# Fitting a nanobody to a Streptomyces anti-sigma factor antagonist

How do you cover a surface that is oily in some places and charged in others? Our target, an anti-sigma factor antagonist from Streptomyces, poses that problem with a patch of helices and loops where leucines lie beside arginines. Nonpolar groups gain from leaving water, while charges and polar backbone atoms need new partners when they do. Every structure and outcome here is computed rather than measured, so any effect on binding may be mispredicted.

The target sequence: MSENRTTSGPRPAPSEGGGTTVVALDGEIDMLSVDALAQRLDALTAGPRPDLVLDLRPATFIDCSGLGVLCRARNRTLARRGRLRLVAESTSFARLLRLSGLGGVFEVHRKLP

The starting nanobody: QVQLVESGGGLVQAGGSLRLSCAASGSIASNNIMGWYRQAPGKQRELVAAINRAGDTDYADSVKGRFTISRDNAKNTVYLQMNSLKPGDTAVYYCNLYLIPNFTISYYWGQGTQVTVSS

Backbone model:
Amino acid sequence: MSENRTTSGPRPAPSEGGGTTVVALDGEIDMLSVDALAQRLDALTAGPRPDLVLDLRPATFIDCSGLGVLCRARNRTLARRGRLRLVAESTSFARLLRLSGLGGVFEVHRKLP
Amino acid sequence: QVQLVESGGGLVQAGGSLRLSCAASGSIASNNIMGWYRQAPGKQRELVAAINRAGDTDYADSVKGRFTISRDNAKNTVYLQMNSLKPGDTAVYYCNLYLIPNFTISYYWGQGTQVTVSS
């Protein structure tokens, strides 16, 4: 029984379909946790064309310091011609975006794309 | 540079009221959010209330209906009216300011003011 795959030169995948990294953010995203999160997201956005999905549904709390880390990740991603998507359902996060004037700035989905 | 000066904390009996004030001075960009956080001993700092220049607000569930945030845009001063205080509201309350120019967030904290609610 042979299960070897052919490794012939495949066509390049579309950028939105290849190499997507999904990161679930749980717990409180605030002053105490943002430094570690920023370092992690800096690493995930360091390469060319990063394709990152941040799932905020498990987060119990996020404030403007957490939003700042998301902004940093977005800025780094766009500078490298990548894509950043957020998954969020909470009314508190929607209110935070409105409060900050960033409501149209992020690509936000209710479910994993 | 920005400085935040808080006032209004103190000792109060349960059921009582306090009003906190925080004045921001320095170079303050127009897109900003002022607010209050609190930290009880052994606990993480948590949001209490926040308000932008347009008057949109956000409150922690634990304070809704009891606390009211407001601001005076001309003085760059934020207020927190705290009514029906409970011993669980005992904490250091920190004034906070976020500036949001060009998707870069700068933030500043006050030194904190103690609120103690005795039973």

Numbering runs sequentially along each chain, with no antibody scheme. Target residues are always labelled as such, and all others belong to the binder, whose recognition loops are CDR1, CDR2 and CDR3. Each design is compared with the baseline, the best one so far.

## N52→L and D56→Y

In CDR2, N52 rests against target L99 and hydrogen-bonds to its backbone, while D56 forms a salt bridge with target R98. Do N52→L and D56→Y compromise recognition?

Yes, predicted recognition suffers, and we keep the starting design. No reliable pose emerges, but leucine's side chain cannot hydrogen-bond and tyrosine lacks the negative charge, so either swap could be responsible.

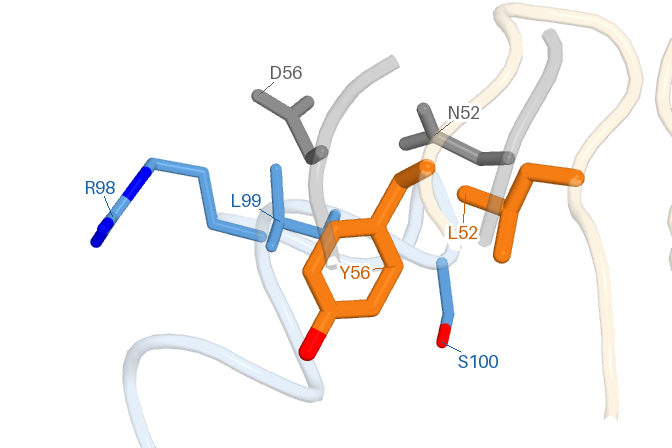
N52→L and D56→Y beside target R98, L99 and S100, with old side chains gray, new ones orange and target residues blue. These views use one predicted model apiece and draw its polar contacts as dashes; only those that persist from model to model count as bonds in the text.

## Y98→A and I105→A

In CDR3, Y98 lies against target C64, and I105 covers target L67 and G68. Are Y98→A and I105→A likely to hurt the interaction?

Yes, they are expected to hurt it, so the baseline stands. The new arrangement is uncertain, though alanines are probably too short to cover this helix.

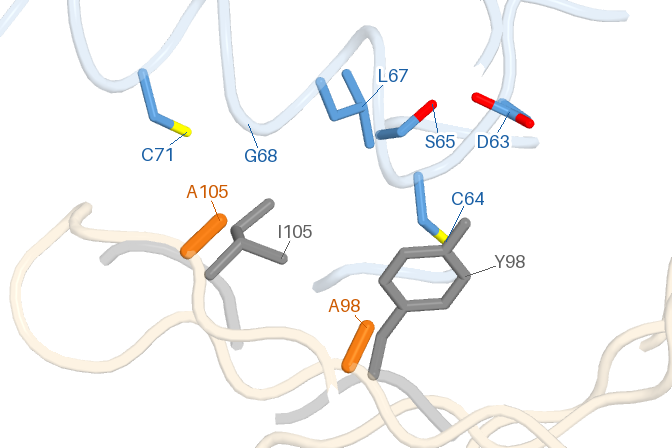
Y98→A and I105→A with target C64, L67, G68 and their neighbours.

## D56→N and I105→R

D56→N neutralizes the partner of target R98, and I105→R puts a charge on the side chain facing target L67 and G68. Is binding increased, decreased or unchanged?

Decreased, by prediction, and neither swap is kept. Without a trustworthy pose, we can only infer a cost from losing the ion pair or pressing arginine against a nonpolar surface.

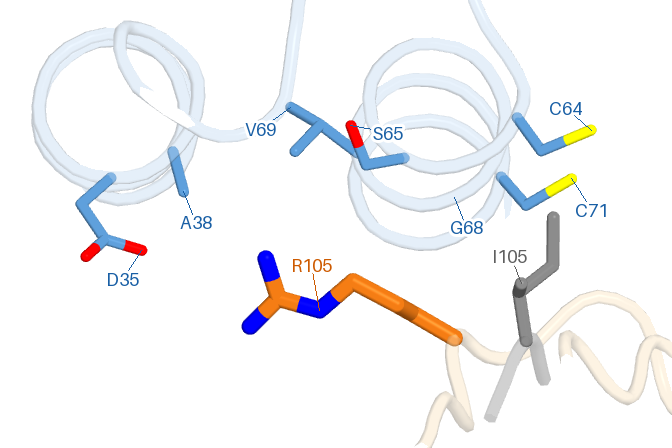
I105→R near target C64, G68 and C71.

## N52→F and Y98→I

N52→F replaces the amide bonded to the backbone of target L99, while Y98→I replaces the ring against target C64. Does this compromise recognition?

Yes, modelled recognition weakens, leaving the baseline in place. The binder's placement is unresolved. Losing the hydrogen bond may matter, as may the shorter reach of isoleucine.

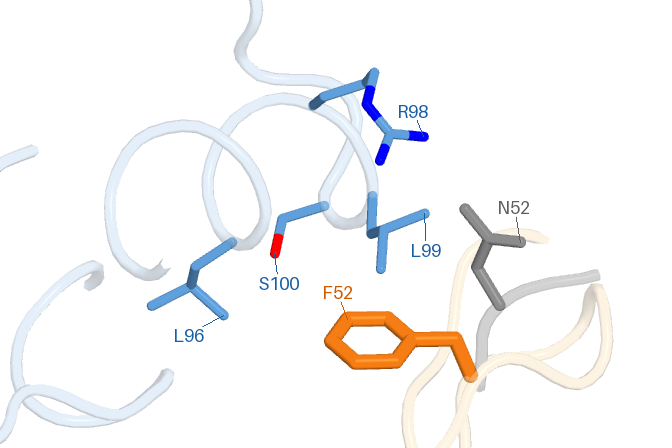
N52→F among target L96, R98, L99 and S100.

## D56→E and D58→F

Two CDR2 aspartates pair with arginines, D56 with target R98 and D58 with target R95. Would you expect D56→E and D58→F to hurt?

No, the predicted interaction stays about the same, and the baseline is retained. E56 preserves its salt bridge, while F58 gives up the other and lies against target S92 and R95. Packing may substitute for charge at position 58.

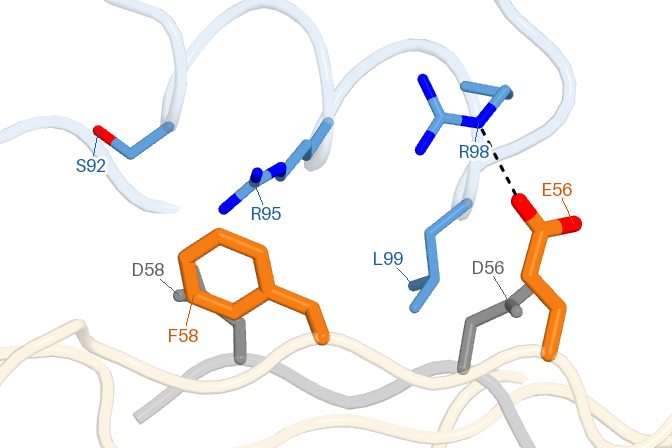
D56→E and D58→F with target S92, R95, R98 and L99.

## Y98→R and F103→Q

Y98 touches target C64, and F103, also in CDR3, nestles against target L102 and V105 while its backbone bonds to target N75. With Y98→R and F103→Q, does binding rise, fall or hold?

Computed binding falls sharply, and both swaps are dropped. No dependable pose results, but polar chains plausibly make poor replacements for rings on these nonpolar patches.

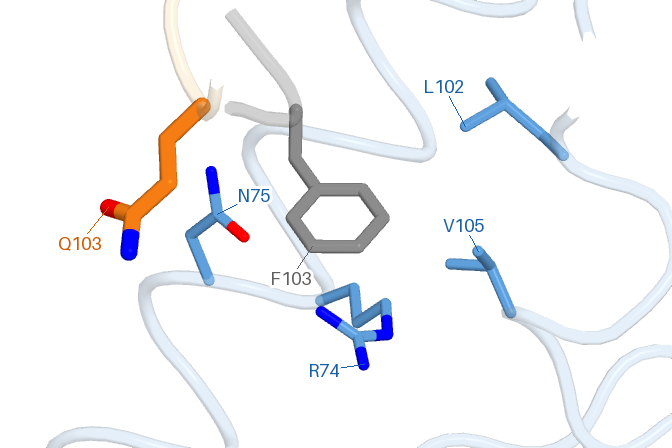
F103→Q, laid onto the earlier design's pose, with target R74, N75, L102 and V105.

## N52→E and D58→E

N52 bonds to the backbone of target L99, and D58 pairs with target R95. Do N52→E and D58→E compromise recognition?

Yes, severely in the prediction, so the baseline stays. The geometry is unsettled, but suspicion falls on position 52: glutamate is longer than asparagine and cannot ordinarily donate a hydrogen bond, whereas position 58 at least keeps its charge.

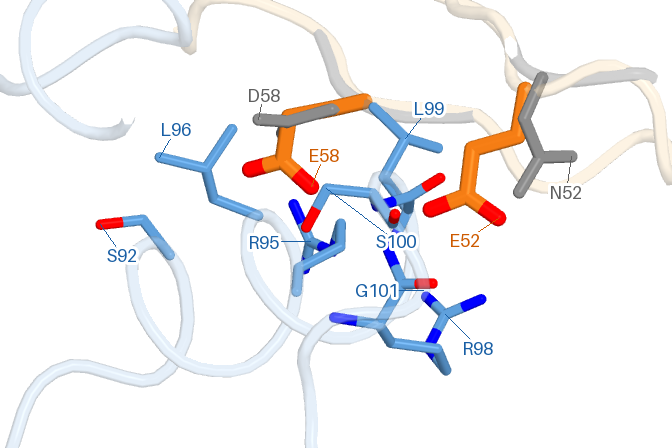
N52→E and D58→E, overlaid on the earlier design's pose, near target R95, R98 and L99.

## I100→S and F103→E

I100 in CDR3 contacts target S100 and L102, and F103 meets target L102 and V105. Are I100→S and F103→E likely to do harm?

Yes, the modelled interaction weakens, and we leave both behind. The pose is uncertain, although a small alcohol and an acid would presumably shelter target L102 poorly.

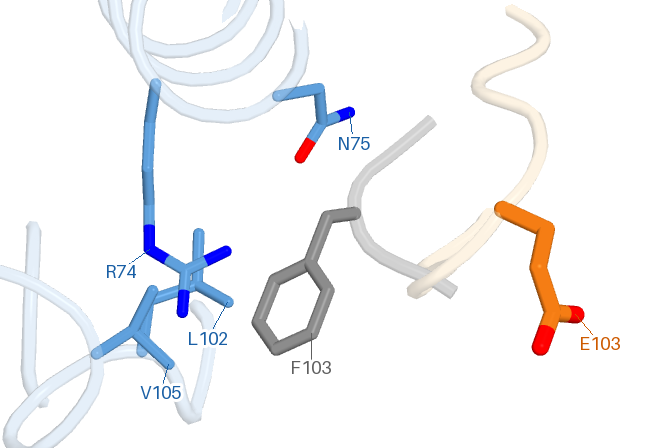
F103→E, placed on the earlier design's pose, beside target R74, N75, L102 and V105.

## F103→Y and S106→D

F103→Y adds a hydroxyl to the ring against target L102 and V105. S106→D changes a CDR3 residue with no lasting target contact. Would you call binding increased, decreased or unchanged?

Increased, the prediction says, and this becomes the baseline. Y103 keeps the same packing and the backbone bond to target N75, while D106 finds no steady partner. These contacts do not explain the gain.

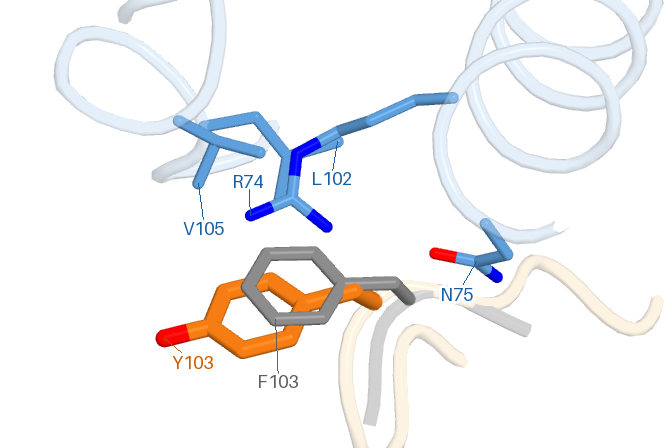
F103→Y with target R74, N75, L102 and V105.

## I33→F and N52→A

I33 in CDR1 sits against target L99 and S100, and N52 bonds to that leucine's backbone. Is recognition compromised by I33→F and N52→A?

Yes, predicted recognition is much poorer, and neither is kept. With no reliable pose to inspect, we can suspect crowding by the ring, loss of the hydrogen bond, or both.

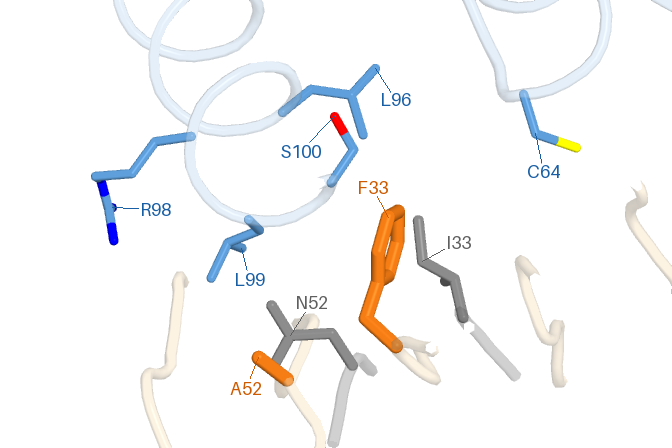
I33→F and N52→A near target C64, L99 and S100.

## N52→A and D56→G

N52→A removes the amide bonded to target L99. D56→G removes a side chain that, in this baseline, only grazes target R98 and L99. Should we expect the interaction to suffer?

Yes, it is predicted to weaken, so the baseline holds. The binder cannot be placed with confidence. The missing amide is again a candidate, and glycine may also loosen the loop.

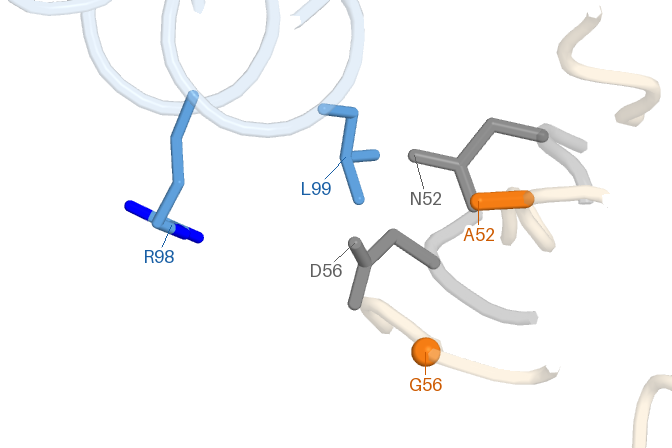
N52→A and D56→G beside target R98 and L99.

## T57→S and L99→D

T57 in CDR2 brushes target R95 and L99, while the binder's own L99, in CDR3, has no steady target contact. Do T57→S and L99→D raise binding, lower it or leave it alone?

They raise predicted binding, and both join the baseline. S57 just skims target L99, D99 gains no steady contact, and Y103 loses its packing against target L102. Nothing there accounts for the improvement, which might instead involve loop shape or overall charge.

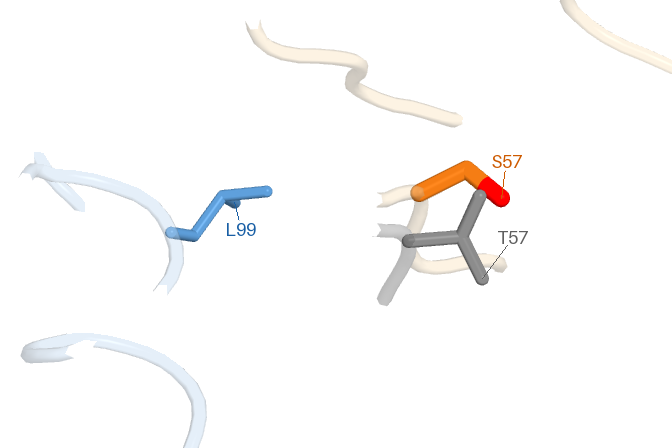
T57→S next to target L99.

## D99→L and Y103→F

D99 has no steady partner, while Y103 touches target V105 and bonds through its backbone to target N75. Do the reversals D99→L and Y103→F compromise recognition?

Yes, computed recognition declines, so D99 and Y103 stay. F103 regains target L102 and the binder's L99 stays unengaged, but framework K64 now lies near target R95. Repulsion between those positive charges may contribute, though we cannot separate the two swaps.

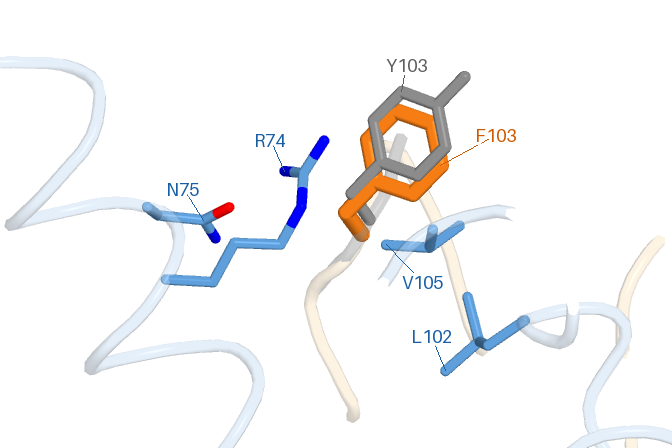
Y103→F among target R74, N75, L102 and V105.

## I51→R and Y107→G

Neither I51 in CDR2 nor Y107 in CDR3 touches the target consistently. Could you say whether I51→R and Y107→G are likely to hurt?

They are actually predicted to help greatly, giving us a new baseline. R51 only grazes target L99, and G107 makes no steady contact. Elsewhere, D56 now packs against target R98, and framework Y37 loses a hydrogen bond to target D63. The loops may settle differently, but such modest changes hardly explain so large a gain.

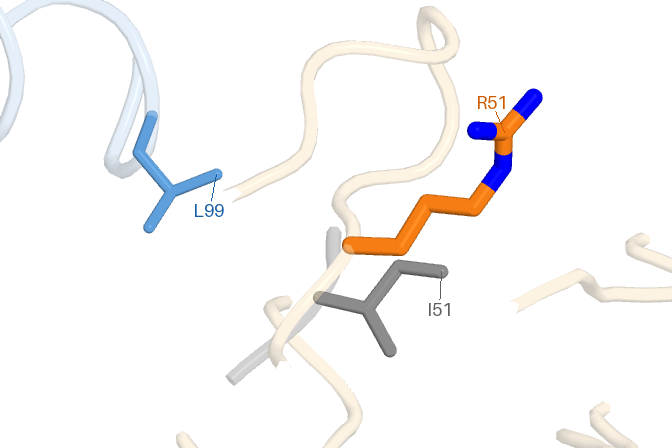
I51→R beside target L99.

## N31→I and R51→I

N31 in CDR1 hydrogen-bonds to the backbone of target S100, and R51 brushes target L99. After N31→I and R51→I, is binding stronger, weaker or the same?

Far weaker in the model, so the baseline remains. I31 scarcely reaches target S100, I51 has no steady contact, and D56 loses its packing against target R98. The lost hydrogen bond probably matters, and R51 may help position D56.

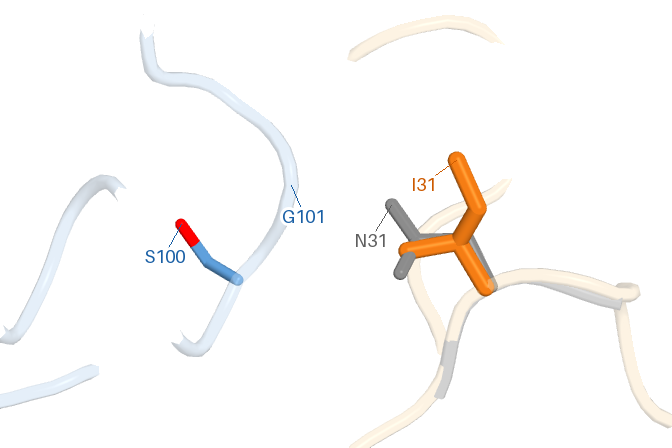
N31→I with target S100 and G101.

## I33→V and T104→A

I33 covers target L99 and S100, while T104 in CDR3 lightly touches target C71 and N75. Does trimming them, with I33→V and T104→A, compromise recognition?

Yes, predicted recognition drops, and neither swap is adopted. V33 keeps only target L99, and A104 skims only target C71. Y37 regains its bond to target D63 and Y98 picks up target S65, but these apparently do not repay the lost coverage.

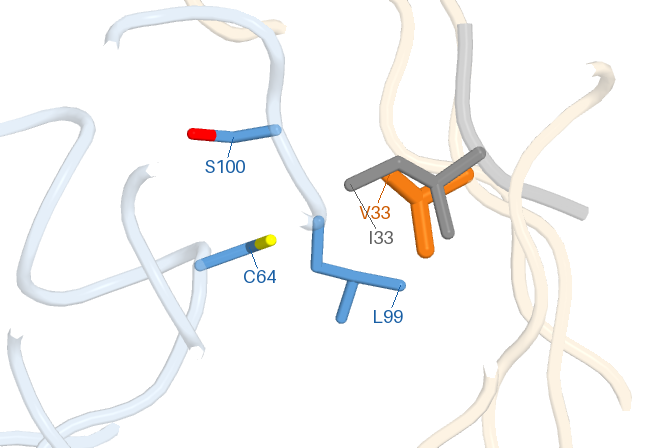
I33→V near target C64, L99 and S100.

## R51→N and T104→L

R51 makes only glancing contact with target L99, as T104 does with target C71 and N75. Are R51→N and T104→L likely to hurt the interaction?

Yes, the expected damage is large, and the baseline is unchanged. N51 still grazes target L99, L104 brushes target N75, and Y103 recovers target L102. The contacts leave the loss unexplained, although both designs that give up R51 fare much worse, suggesting an indirect role for it.

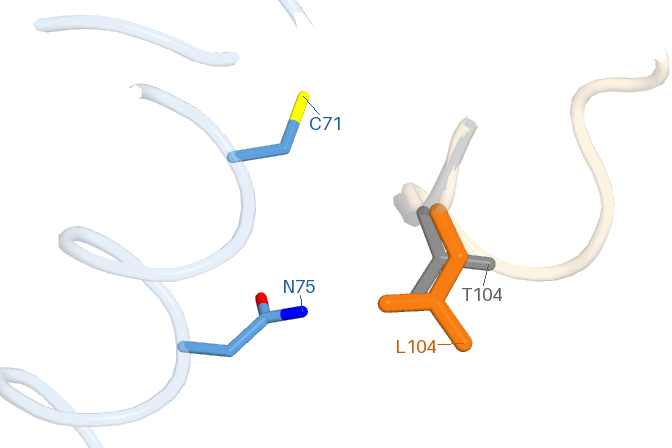
T104→L beside target C71 and N75.

## I33→L and A50→L

I33 rests on target L99 and S100, and A50 in CDR2 just reaches the same leucine. How would you classify binding after I33→L and A50→L: increased, decreased or unchanged?

Decreased, as computed, and both are set aside. L33 keeps both contacts and L50 presses against target L99, but D56 loses its packing against target R98. Added bulk may nudge CDR2 out of place.

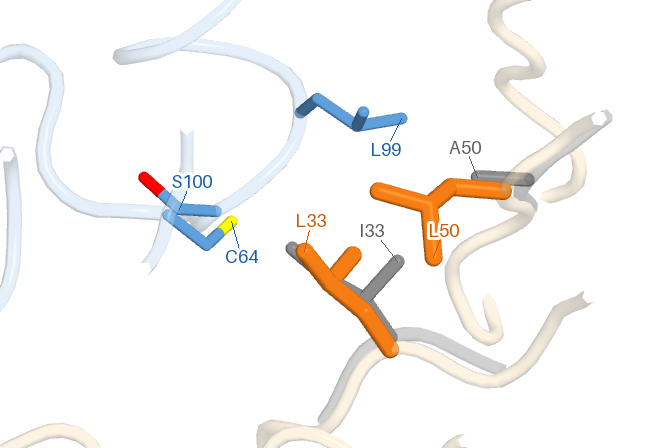
I33→L and A50→L with target C64, L99 and S100.

## D56→P and D58→M

D56 packs against and forms a salt bridge with target R98, while D58 pairs with target R95. Do D56→P and D58→M compromise recognition?

Yes, modelled recognition is poorer, and the baseline stands. Both new side chains settle against target L99, and both salt bridges disappear. Extra nonpolar contact seems not to compensate, and proline may also constrain the loop.

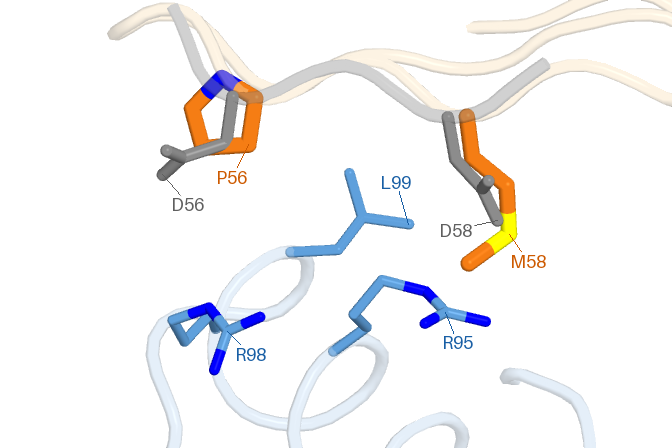
D56→P and D58→M beside target R95, R98 and L99.

## What this target wants

The best design overall is the one reached with I51→R and Y107→G, which also carries T57→S, L99→D, F103→Y and S106→D. Its predicted binding is far better than the start's, with a confidently modelled interface.

Its sequence: QVQLVESGGGLVQAGGSLRLSCAASGSIASNNIMGWYRQAPGKQRELVAARNRAGDSDYADSVKGRFTISRDNAKNTVYLQMNSLKPGDTAVYYCNLYDIPNYTIDGYWGQGTQVTVSS

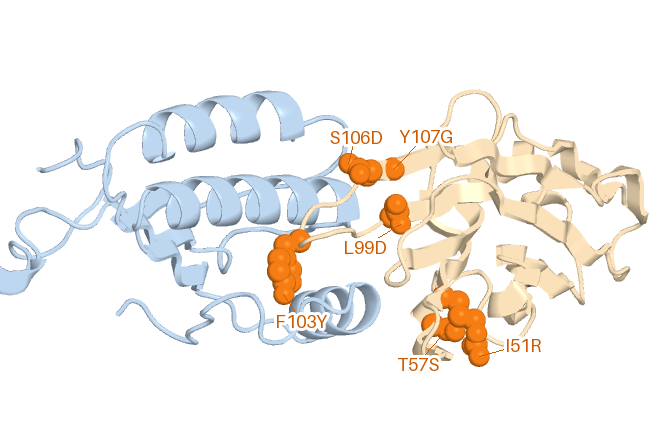
The final complex, with the target pale blue, the binder pale orange and side chains that differ from the start as orange spheres.

The predictions favor small amides at N31 and N52, bonded to the backbone of target S100 and L99, with isoleucine at position 33 covering both target residues. In CDR3 they favor substantial nonpolar or aromatic side chains: Y98 on target C64, I100 on target S100 and L102, Y103 on target V105, and I105 on target L67, G68 and C71. The backbone of Y103 adds a bond to target N75.

Facing target R98, the predictions favor an acid at position 56. D58 pairs with target R95, although phenylalanine is tolerated there alongside E56. They also favor keeping R51, S57, D99, D106 and G107, despite little or no direct contact.

Because the swaps come in pairs, each single-position preference is an inference. On that evidence, avoid replacing the backbone-bonding amides, shrinking or charging the CDR3 packing residues, removing both CDR2 acids, or crowding target L99.